# Editing a minibinder against an Activator of Hsp90 ATPase-like protein

The target is an Activator of Hsp90 ATPase-like protein from Flavobacteriaceae, possibly a single domain of it.

Target sequence: MKTLHFEIEIKAPVATVHTTMLDTEHFKDWISAFHPNSWFQGSWEKGATIQFLAKDDDGTLNGMSSRIRDHKPNELVRIEHQDYIKNGRVVTEDDSTESFSGALEEYHFEAIENGTRLKVRADTTKKYEDYFKETWPKALKRLKELCEREA

Starting binder: GEEEILRVMREALRRMRSGNEEDAEEALREAVEVLRDYVDENVEDEEIYEILDFLEDFPPGFHLMRYIVKFYFKKILRKLGIGNRETLKLLD

In silico complex, binder last:
Amino acid sequence: MKTLHFEIEIKAPVATVHTTMLDTEHFKDWISAFHPNSWFQGSWEKGATIQFLAKDDDGTLNGMSSRIRDHKPNELVRIEHQDYIKNGRVVTEDDSTESFSGALEEYHFEAIENGTRLKVRADTTKKYEDYFKETWPKALKRLKELCEREA
Amino acid sequence: GEEEILRVMREALRRMRSGNEEDAEEALREAVEVLRDYVDENVEDEEIYEILDFLEDFPPGFHLMRYIVKFYFKKILRKLGIGNRETLKLLD
């Protein structure tokens, strides 16, 4: 498991960035950089279960069941990925050598003079490293665009 | 040739759209075999071999699988010198 770090400065208040990032419709928009038909179900509250879902062309539902390990509004969101969702079902037994179980995804919000500095810490396996290095910046750029329209 | 590697890449991506994990894994393995043979004969690029090794062990059923495989197929085409815009669109 390897950790990637990303950073982007957004010309919008921290509260705007935090709200836009987690809002149902805006989330679908900026997360689409990874998979075009993606969304979430569940709660962002600390301790809650949240499912990150994607629908394939044939209607098959796949994704990741995760837990919110920490949530400090306007400061921190920490997600722990736990189990794959395959064909609509959470799969708790996985003997693959390349598992995302236990991987952390964190968002750190910092107020700066002209907006917000958003820092992302995301665990990845080596196989996905190059893909995420290319796609995370695209997702964050889209999030920036959405936030700056709302500001 | 180039037509054959494009055909196996497109076929693998097409079969990954189904919900059949075993078929998708088989299709990817078949594509990697053809690509490895092509690289052995033409390029022998260490970075391409590393990508092929990753693709052989790709976890079945990962929801980003098709998009990640497409990303690596495009990277291979670029390294082979045949990754022009029109050719890459054939994988979309």
């Amino acid at each position: 498991m390897k950790t990637l770090h990303f950073e982007i400065e957004i010309k919008a208040p921290v509260a705007t960035v935090h709200t836009t990032m987690l809002d149902t419709e805006h989330f679908k928009d900026w997360i689409s950089a990874f998979h075009p038909n993606s969304w979430f179900q569940g709660s962002w509250e600390k301790g809650a279960t949240i499912q990150f879902l994607a629908k394939d062309d044939d209607g098959t539902l796949n994704g990741m069941s995760s837990r919110i390990r920490d949530h400090k509004p306007n400061e921190l969101v920490r997600i722990e990925h736990q189990d794959y969702i395959k064909n609509g079902r959470v799969v708790t037994e996985d003997d693959s050598t390349e598992s995302f179980s236990g991987a952390l995804e964190e968002y750190h919000f910092e107020a700066i003079e002209n907006g917000t500095r958003l820092k992302v810490r995301a665990d990845t396996t080596k196989k996905y490293e190059d893909y995420f290095k290319e796609t995370w910046p695209k997702a964050l750029k889209r999030l920036k665009e959405l936030c700056e329209r709302e500001a | 040739g180039e037509e054959e590697i494009l055909r196996v890449m497109r076929e693998a991506l097409r079969r990954m759209r189904s919900g059949n994990e075993e078929d998708a894994e088989e299709a990817l393995r078949e594509a990697v075999e053809v690509l490895r043979d092509y690289v052995d004969e033409n390029v022998e690029d260490e970075e391409i071999y590393e990508i092929l090794d990753f693709l052989e062990d790709f976890p079945p059923g990962f929801h980003l699988m098709r998009y990640i495989v497409k990303f690596y197929f495009k990277k291979i085409l670029r390294k082979l010198g045949i990754g022009n815009r029109e050719t890459l669109k054939l994988l979309d």

Nothing here is measured in a lab: every structure and every outcome is a computer prediction.

## Design 1: S18->Q and K75->R

What happens if the binder takes S18->Q in helix 1 and K75->R in helix 4?

Result: The design performs about like the starting binder in silico, so the start remains the running best. Binder residue 18 only grazes target D58, whether serine or glutamine. Arginine keeps the positive charge at 75 and the salt bridge to target D130, so either basic residue seems to serve.

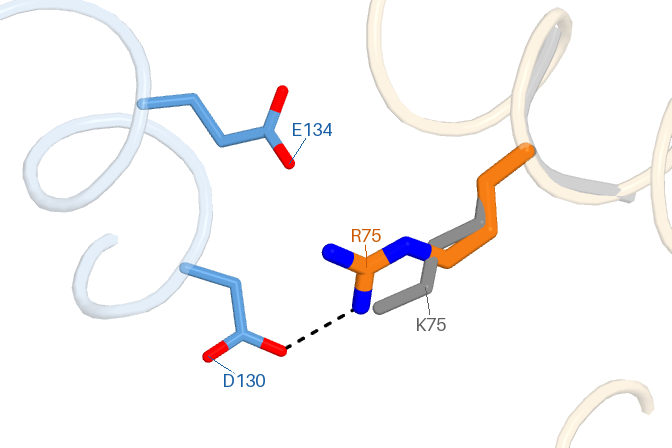
K75->R near target D130 and E134, with the old side chain gray, the new one orange and target residues blue. Only one of the repeated predictions is pictured each time, with dashes for its possible hydrogen bonds; some don't hold up in repeat predictions, and the text doesn't count them.

## Design 2: E21->Y and G61->D

How does the binder fare with E21->Y in helix 2 and G61->D in the loop between helices 3 and 4?

Result: Predicted affinity hardly moves, and neither edit is kept. Both original residues just brush target K86. Now the tyrosine rests against that lysine and hydrogen-bonds to target N62, while the aspartate forms a salt bridge with K86. Additional contacts evidently need not make a better design.

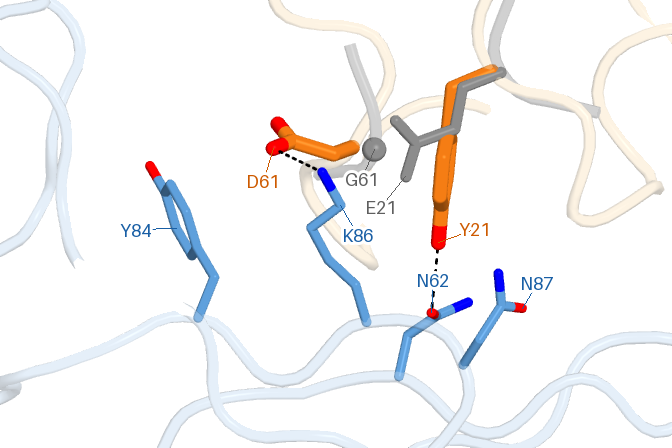
G61->D and E21->Y with target N62, Y84, K86 and N87.

## Design 3: H63->D and R66->I

What follows from H63->D in the binder's loop together with R66->I in helix 4?

Result: The pair is expected to hurt badly and is dropped. Binder H63 lies against target N62 and G63 in the running best, and binder R66 forms a salt bridge with target D57. After the edits, the prediction finds no reliable docking position. Trading a ring for a negative charge could be responsible, as could losing the bridge; the two cannot be separated.

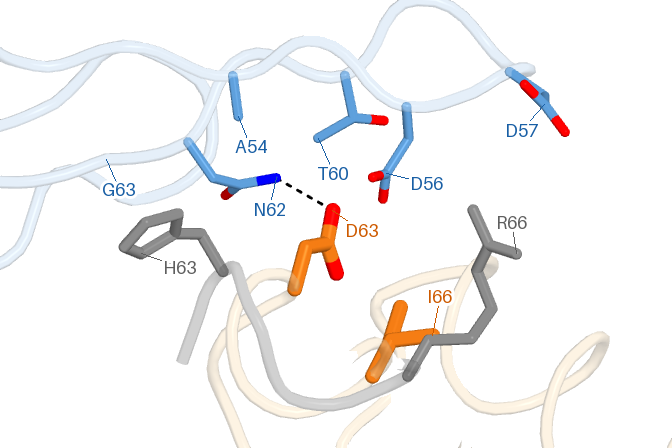
H63->D and R66->I with target A54, D56, D57, N62 and G63.

## Design 4: Y67->H

Does a smaller ring, Y67->H in the binder's helix 4, make a difference?

Result: The design is about level with the running best in silico and is set aside. The tyrosine leans on target H35 and P36. Histidine touches target H35 and Y131 and hydrogen-bonds to Y131 and the F34 backbone, but binder L64 loses target F132. These changes may offset one another.

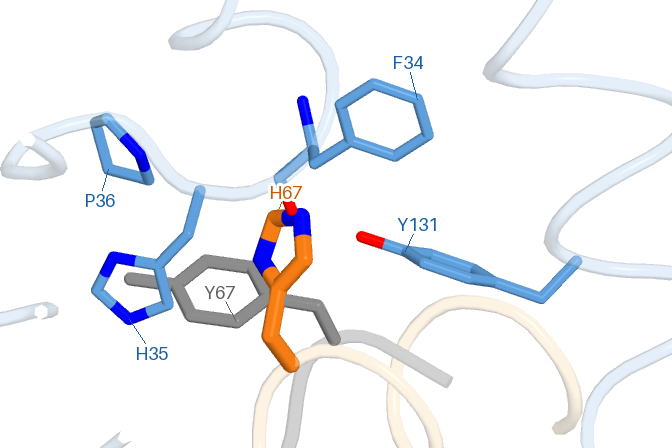
Y67->H with target F34, H35, P36 and Y131.

## Design 5: F54->D

What does F54->D do in the binder's helix 3?

Result: No real change in affinity is expected, and F54 stays. The phenylalanine lies along target K126 and K127, with a backbone hydrogen bond to K127. Aspartate lacks that bond but still touches K127 and forms a salt bridge with K126. Lysine offers both a hydrocarbon stem and a charged tip, which may be why such different partners are tolerated.

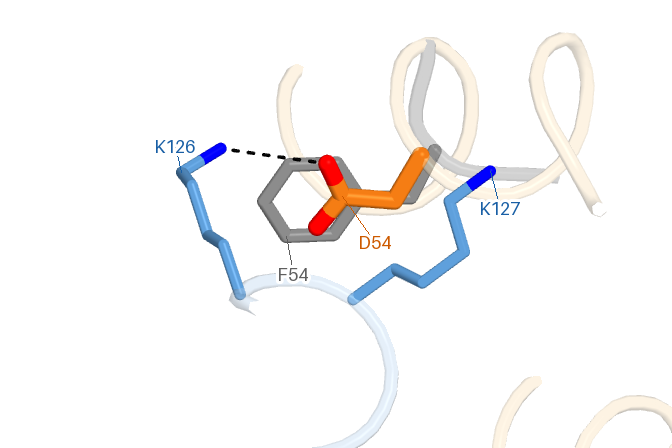
F54->D with target K126 and K127.

## Design 6: H63->F

How does the binder's loop respond to H63->F?

Result: This design is expected to be a much stronger binder and becomes the running best. Both rings sit against target N62 and G63, so the identity of the partners does not explain the jump. Glycine leaves room for a flat ring to approach the target's strand, and a nonpolar ring plausibly settles there more easily than histidine, whose nitrogens need hydrogen-bond partners.

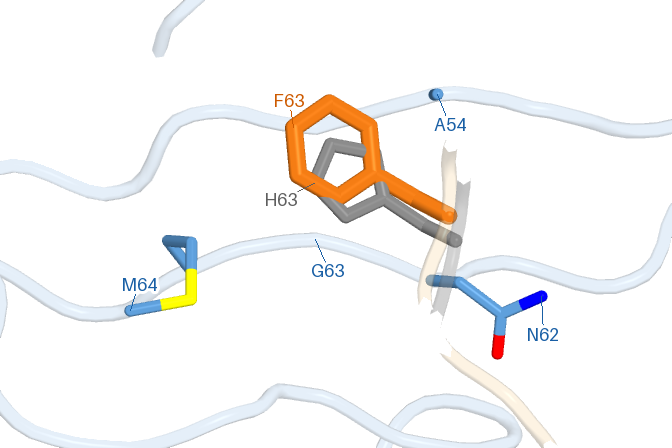
H63->F with target A54, N62, G63 and M64.

## Design 7: E33->R and Y67->D

With binder F63 in place, what comes of E33->R in helix 2 and Y67->D in helix 4?

Result: The design outperforms the running best in silico, and both edits are carried forward. Binder residue 33 has no lasting target contact before or after. At 67, aspartate gives up the tyrosine's contact with target P36, stays against H35 and Y131, and accepts a hydrogen bond from H35. Binder F58 and P59 also reach target K127, while some polar contacts elsewhere disappear. The aspartate is the more obvious candidate, but neither edit is tested alone.

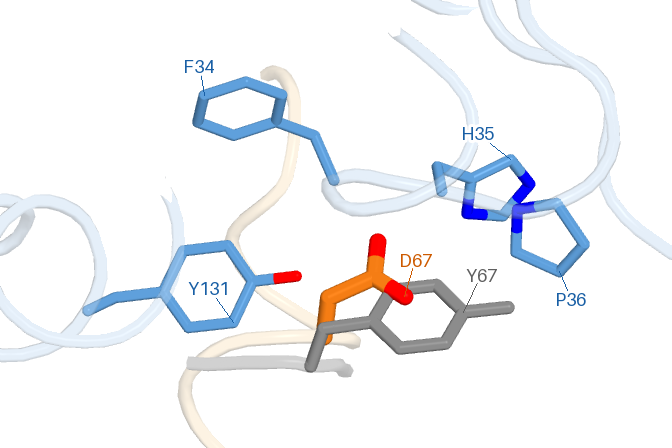
Y67->D with target F34, H35, P36 and Y131.

## Design 8: F62->Q

What is the effect of F62->Q in the binder's loop?

Result: The edit is expected neither to help nor to hurt, and the running best stands. Phenylalanine rests on target Y84 and K86. Glutamine leaves K86 but stays against Y84 and hydrogen-bonds to it, perhaps making up for the lost ring.

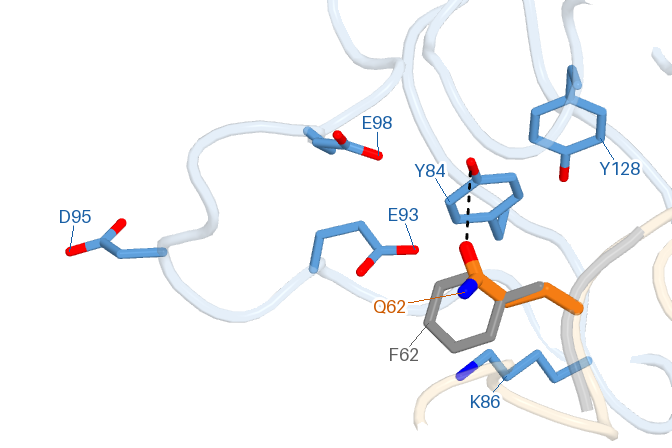
F62->Q with target Y84, K86, E98 and Y128.

## Design 9: F62->Q and I68->A

And if F62->Q comes with I68->A in the binder's helix 4?

Result: Together they are expected to enhance affinity, and this design becomes the running best. Binder Q62 now nestles against target Y84 and Y128, hydrogen-bonding to both and to the E98 backbone. Alanine at 68 touches target Y128 and Y131, just as isoleucine does. Binder D57 gains a salt bridge to target K127, and contact with target Y128 passes from binder L64 and M65 to F58.

Since F62->Q alone is neutral, the gain appears to need I68->A, by itself or in partnership. A smaller side chain may let the loop settle differently around target Y128.

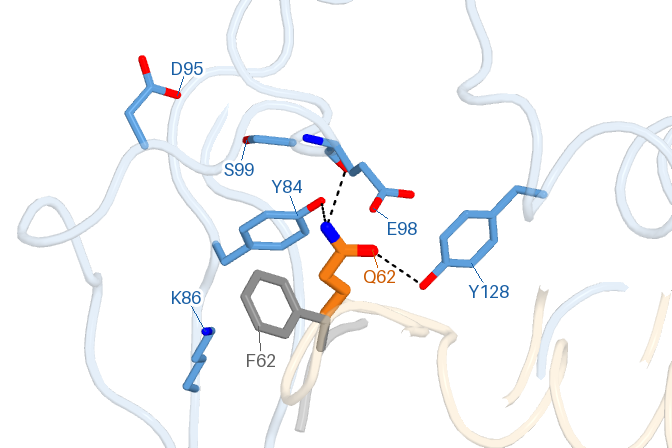
F62->Q with target Y84, K86, E98, S99 and Y128.

## Design 10: F58->L

Where does F58->L, in the binder's loop, leave the design?

Result: It underperforms in silico, so F58 is retained. Phenylalanine spans target K127 and Y128, whereas leucine reaches only K127. Binder M65 picks up Y128, but binder D57 loses its salt bridge to K127, and binder P59 and Q62 lose target E98. The ring probably helps position the surrounding loop.

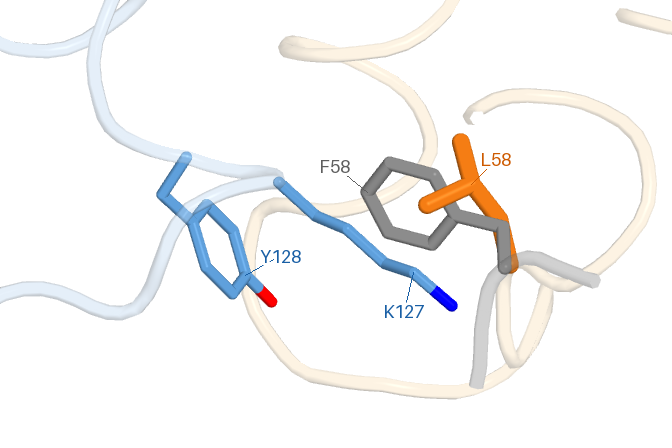
F58->L with target K127 and Y128.

## Design 11: P59->I and D67->E

What about P59->I in the binder's loop, combined with D67->E in helix 4?

Result: A weaker binder is expected, and both edits are discarded. Isoleucine touches target S96 instead of the proline's partner, E98. Glutamate remains against target H35 and Y131 but lacks the hydrogen bond to H35. Binder D57 and Q62 also lose contacts. The longer acid may fit poorly, or isoleucine may disturb the loop; the pair leaves this open.

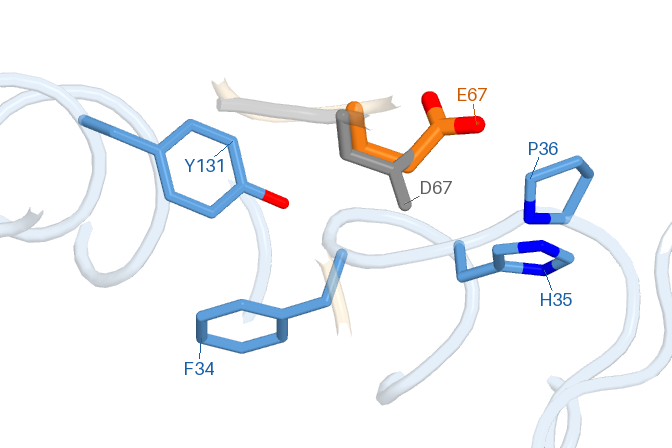
D67->E with target F34, H35, P36 and Y131.

## Design 12: Q62->W and L64->H

How do two new rings in the binder's loop, Q62->W and L64->H, fare?

Result: They are expected to reduce affinity sharply and are not kept. Tryptophan lies against target N62, abandoning the glutamine's hydrogen bonds to target Y84, Y128 and E98. Histidine keeps the leucine's neighbors, target F34, Y131 and F132, but brings polar atoms into that aromatic cluster. Either the bulk at 62 or the polarity at 64 could be costly.

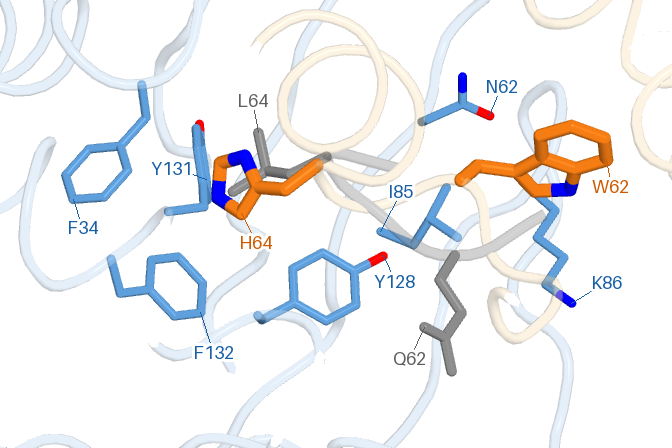
Q62->W and L64->H with target F34, N62, K86, Y128, Y131 and F132.

## Design 13: P60->I

Does P60->I in the binder's loop change the picture?

Result: Predicted binding is essentially unchanged, and the proline stays. Both side chains merely skim target K86, so this position seems to contribute little directly.

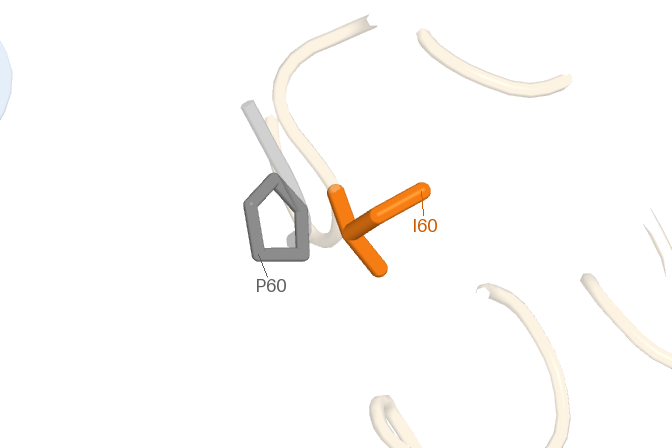
P60->I, with no target residue near enough to be drawn.

## Design 14: P59->T

What does the binder's neighboring proline do with P59->T?

Result: The design roughly ties the running best in silico and does not replace it. Threonine trades the proline's contact with target E98 for one with D95, and hydrogen-bonds to target K86 and D94. Meanwhile binder E21 loses its salt bridge to K86, and binder Q62 loses hydrogen bonds to target Y84 and E98. One polar network appears to substitute for another, so proline is not essential here.

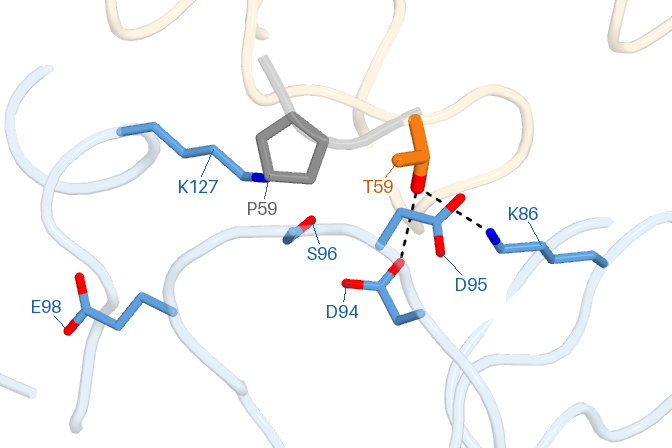
P59->T with target K86, D94, D95 and E98.

## Design 15: R17->A and F71->Y

What happens with R17->A in the binder's helix 1 and F71->Y in helix 4?

Result: Affinity is expected to stay about the same, and the running best is unchanged. Alanine gives up the arginine's salt bridge to target D57, but touches target D56 and keeps the backbone hydrogen bond to target T60. Tyrosine covers target D130, Y131 and E134 as phenylalanine does. Unless the effects cancel, the bridge is dispensable and the hydroxyl harmless.

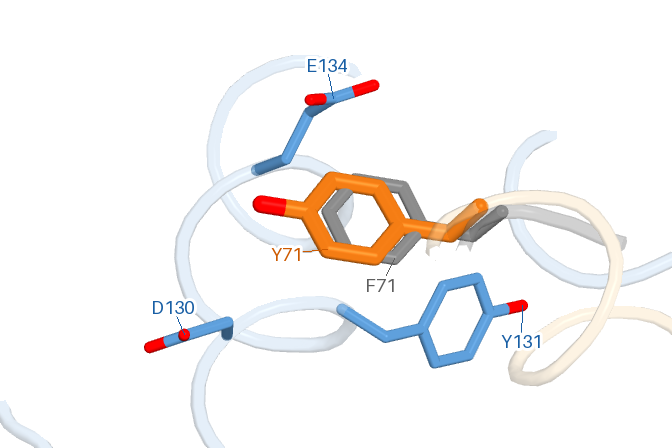
F71->Y with target D130, Y131 and E134.

## Design 16: F63->Q

How does the design handle F63->Q in the binder's loop?

Result: It underperforms by a wide margin in silico, and F63 stays. In the running best, this ring fits among target F52, A54, N62, G63, M64 and Y84. Glutamine touches only target H35 and N62, and binder Q62 loses its hydrogen bond to target Y128. Taken with the earlier histidine, this suggests a largely hydrophobic pocket that polar side chains fill poorly.

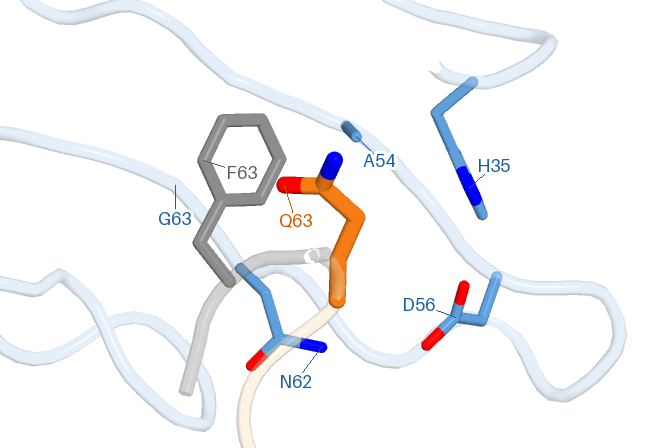
F63->Q with target H35, A54, D56, N62 and G63, the old binder overlaid on the new pose.

## Design 17: F71->V

What does F71->V do in the binder's helix 4?

Result: A much weaker binder is expected, so the edit is rejected. Valine retains target D130 and Y131 but falls short of E134. Binder D57 also loses its bonds to target K127, and binder L64 shifts from target F34 to H35. Since tyrosine is tolerated, a broad ring seems to matter here; valine's poor fit to helices may add to the cost.

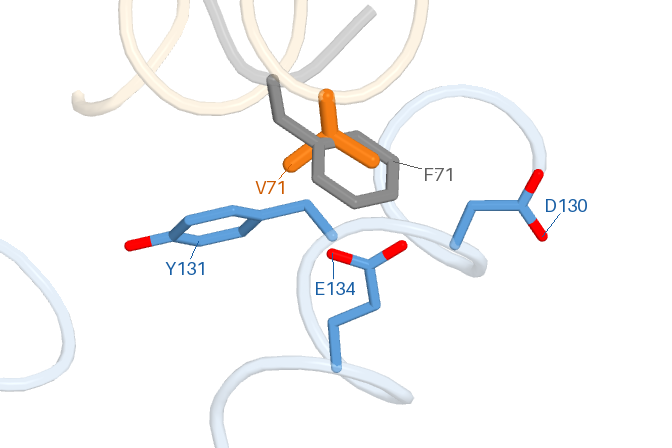
F71->V with target D130, Y131 and E134.

## Design 18: F54->L

What comes of F54->L in the binder's helix 3?

Result: The edit is expected to help, and the design becomes the running best. Phenylalanine touches target K126 and K127, while leucine rests on K127 alone and makes a backbone hydrogen bond to it. Binder R17 loses its salt bridge to target D57. Leucine may let the backbone sit better, although the starting phenylalanine makes that same bond, so the contacts explain the gain only partly.

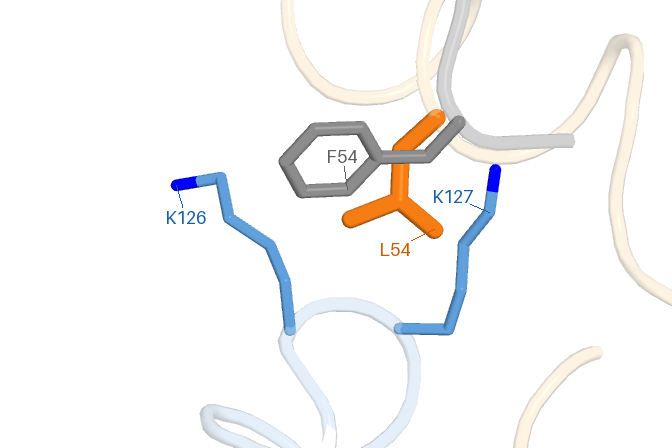
F54->L with target K126 and K127.

## The overall best design

Design 18 is the overall best and far outperforms the start in silico. It carries E33->R, F54->L, F62->Q, H63->F, Y67->D and I68->A.

Final binder: GEEEILRVMREALRRMRSGNEEDAEEALREAVRVLRDYVDENVEDEEIYEILDLLEDFPPGQFLMRDAVKFYFKKILRKLGIGNRETLKLLD

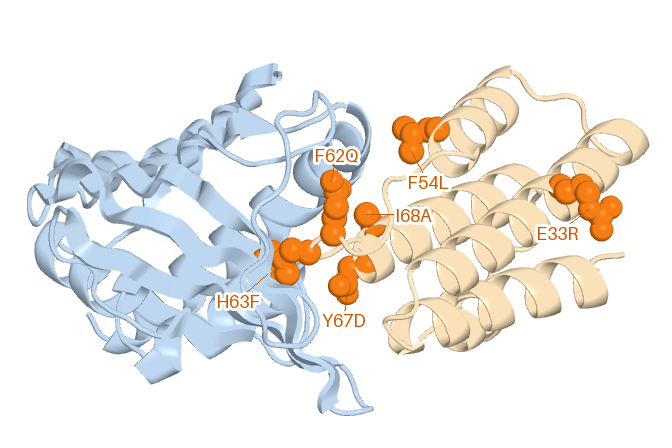
The whole final complex, with the target pale blue, the binder pale orange and side chains that differ from the start as orange spheres.

## What this target wants from a binder

The predictions favor an interface carried by the binder's helix 4 and the loop before it. Above all, they favor a nonpolar ring at binder 63, against the target strand bearing N62, G63 and M64. They also favor rings at binder 71, over target D130, Y131 and E134, and at binder 58, across target K127 and Y128.

Around these anchors, the preferred binder has a small residue at 68, together with glutamine at 62 to hydrogen-bond with target Y84 and Y128. Leucine does well at binder 54, beside target K127. Aspartate at binder 67, facing target H35, and leucine at binder 64, in the target's aromatic cluster, look suitable, though the evidence comes from paired edits. Either lysine or arginine at binder 75 can pair with target D130.

The predictions argue against polar residues at binder 63, valine at 71 and leucine at 58, and against combining tryptophan at 62 with histidine at 64, or isoleucine at 59 with glutamate at 67. New polar contacts with target K86 or K126 bring no predicted gain, so fitting the aromatic anchors comes first.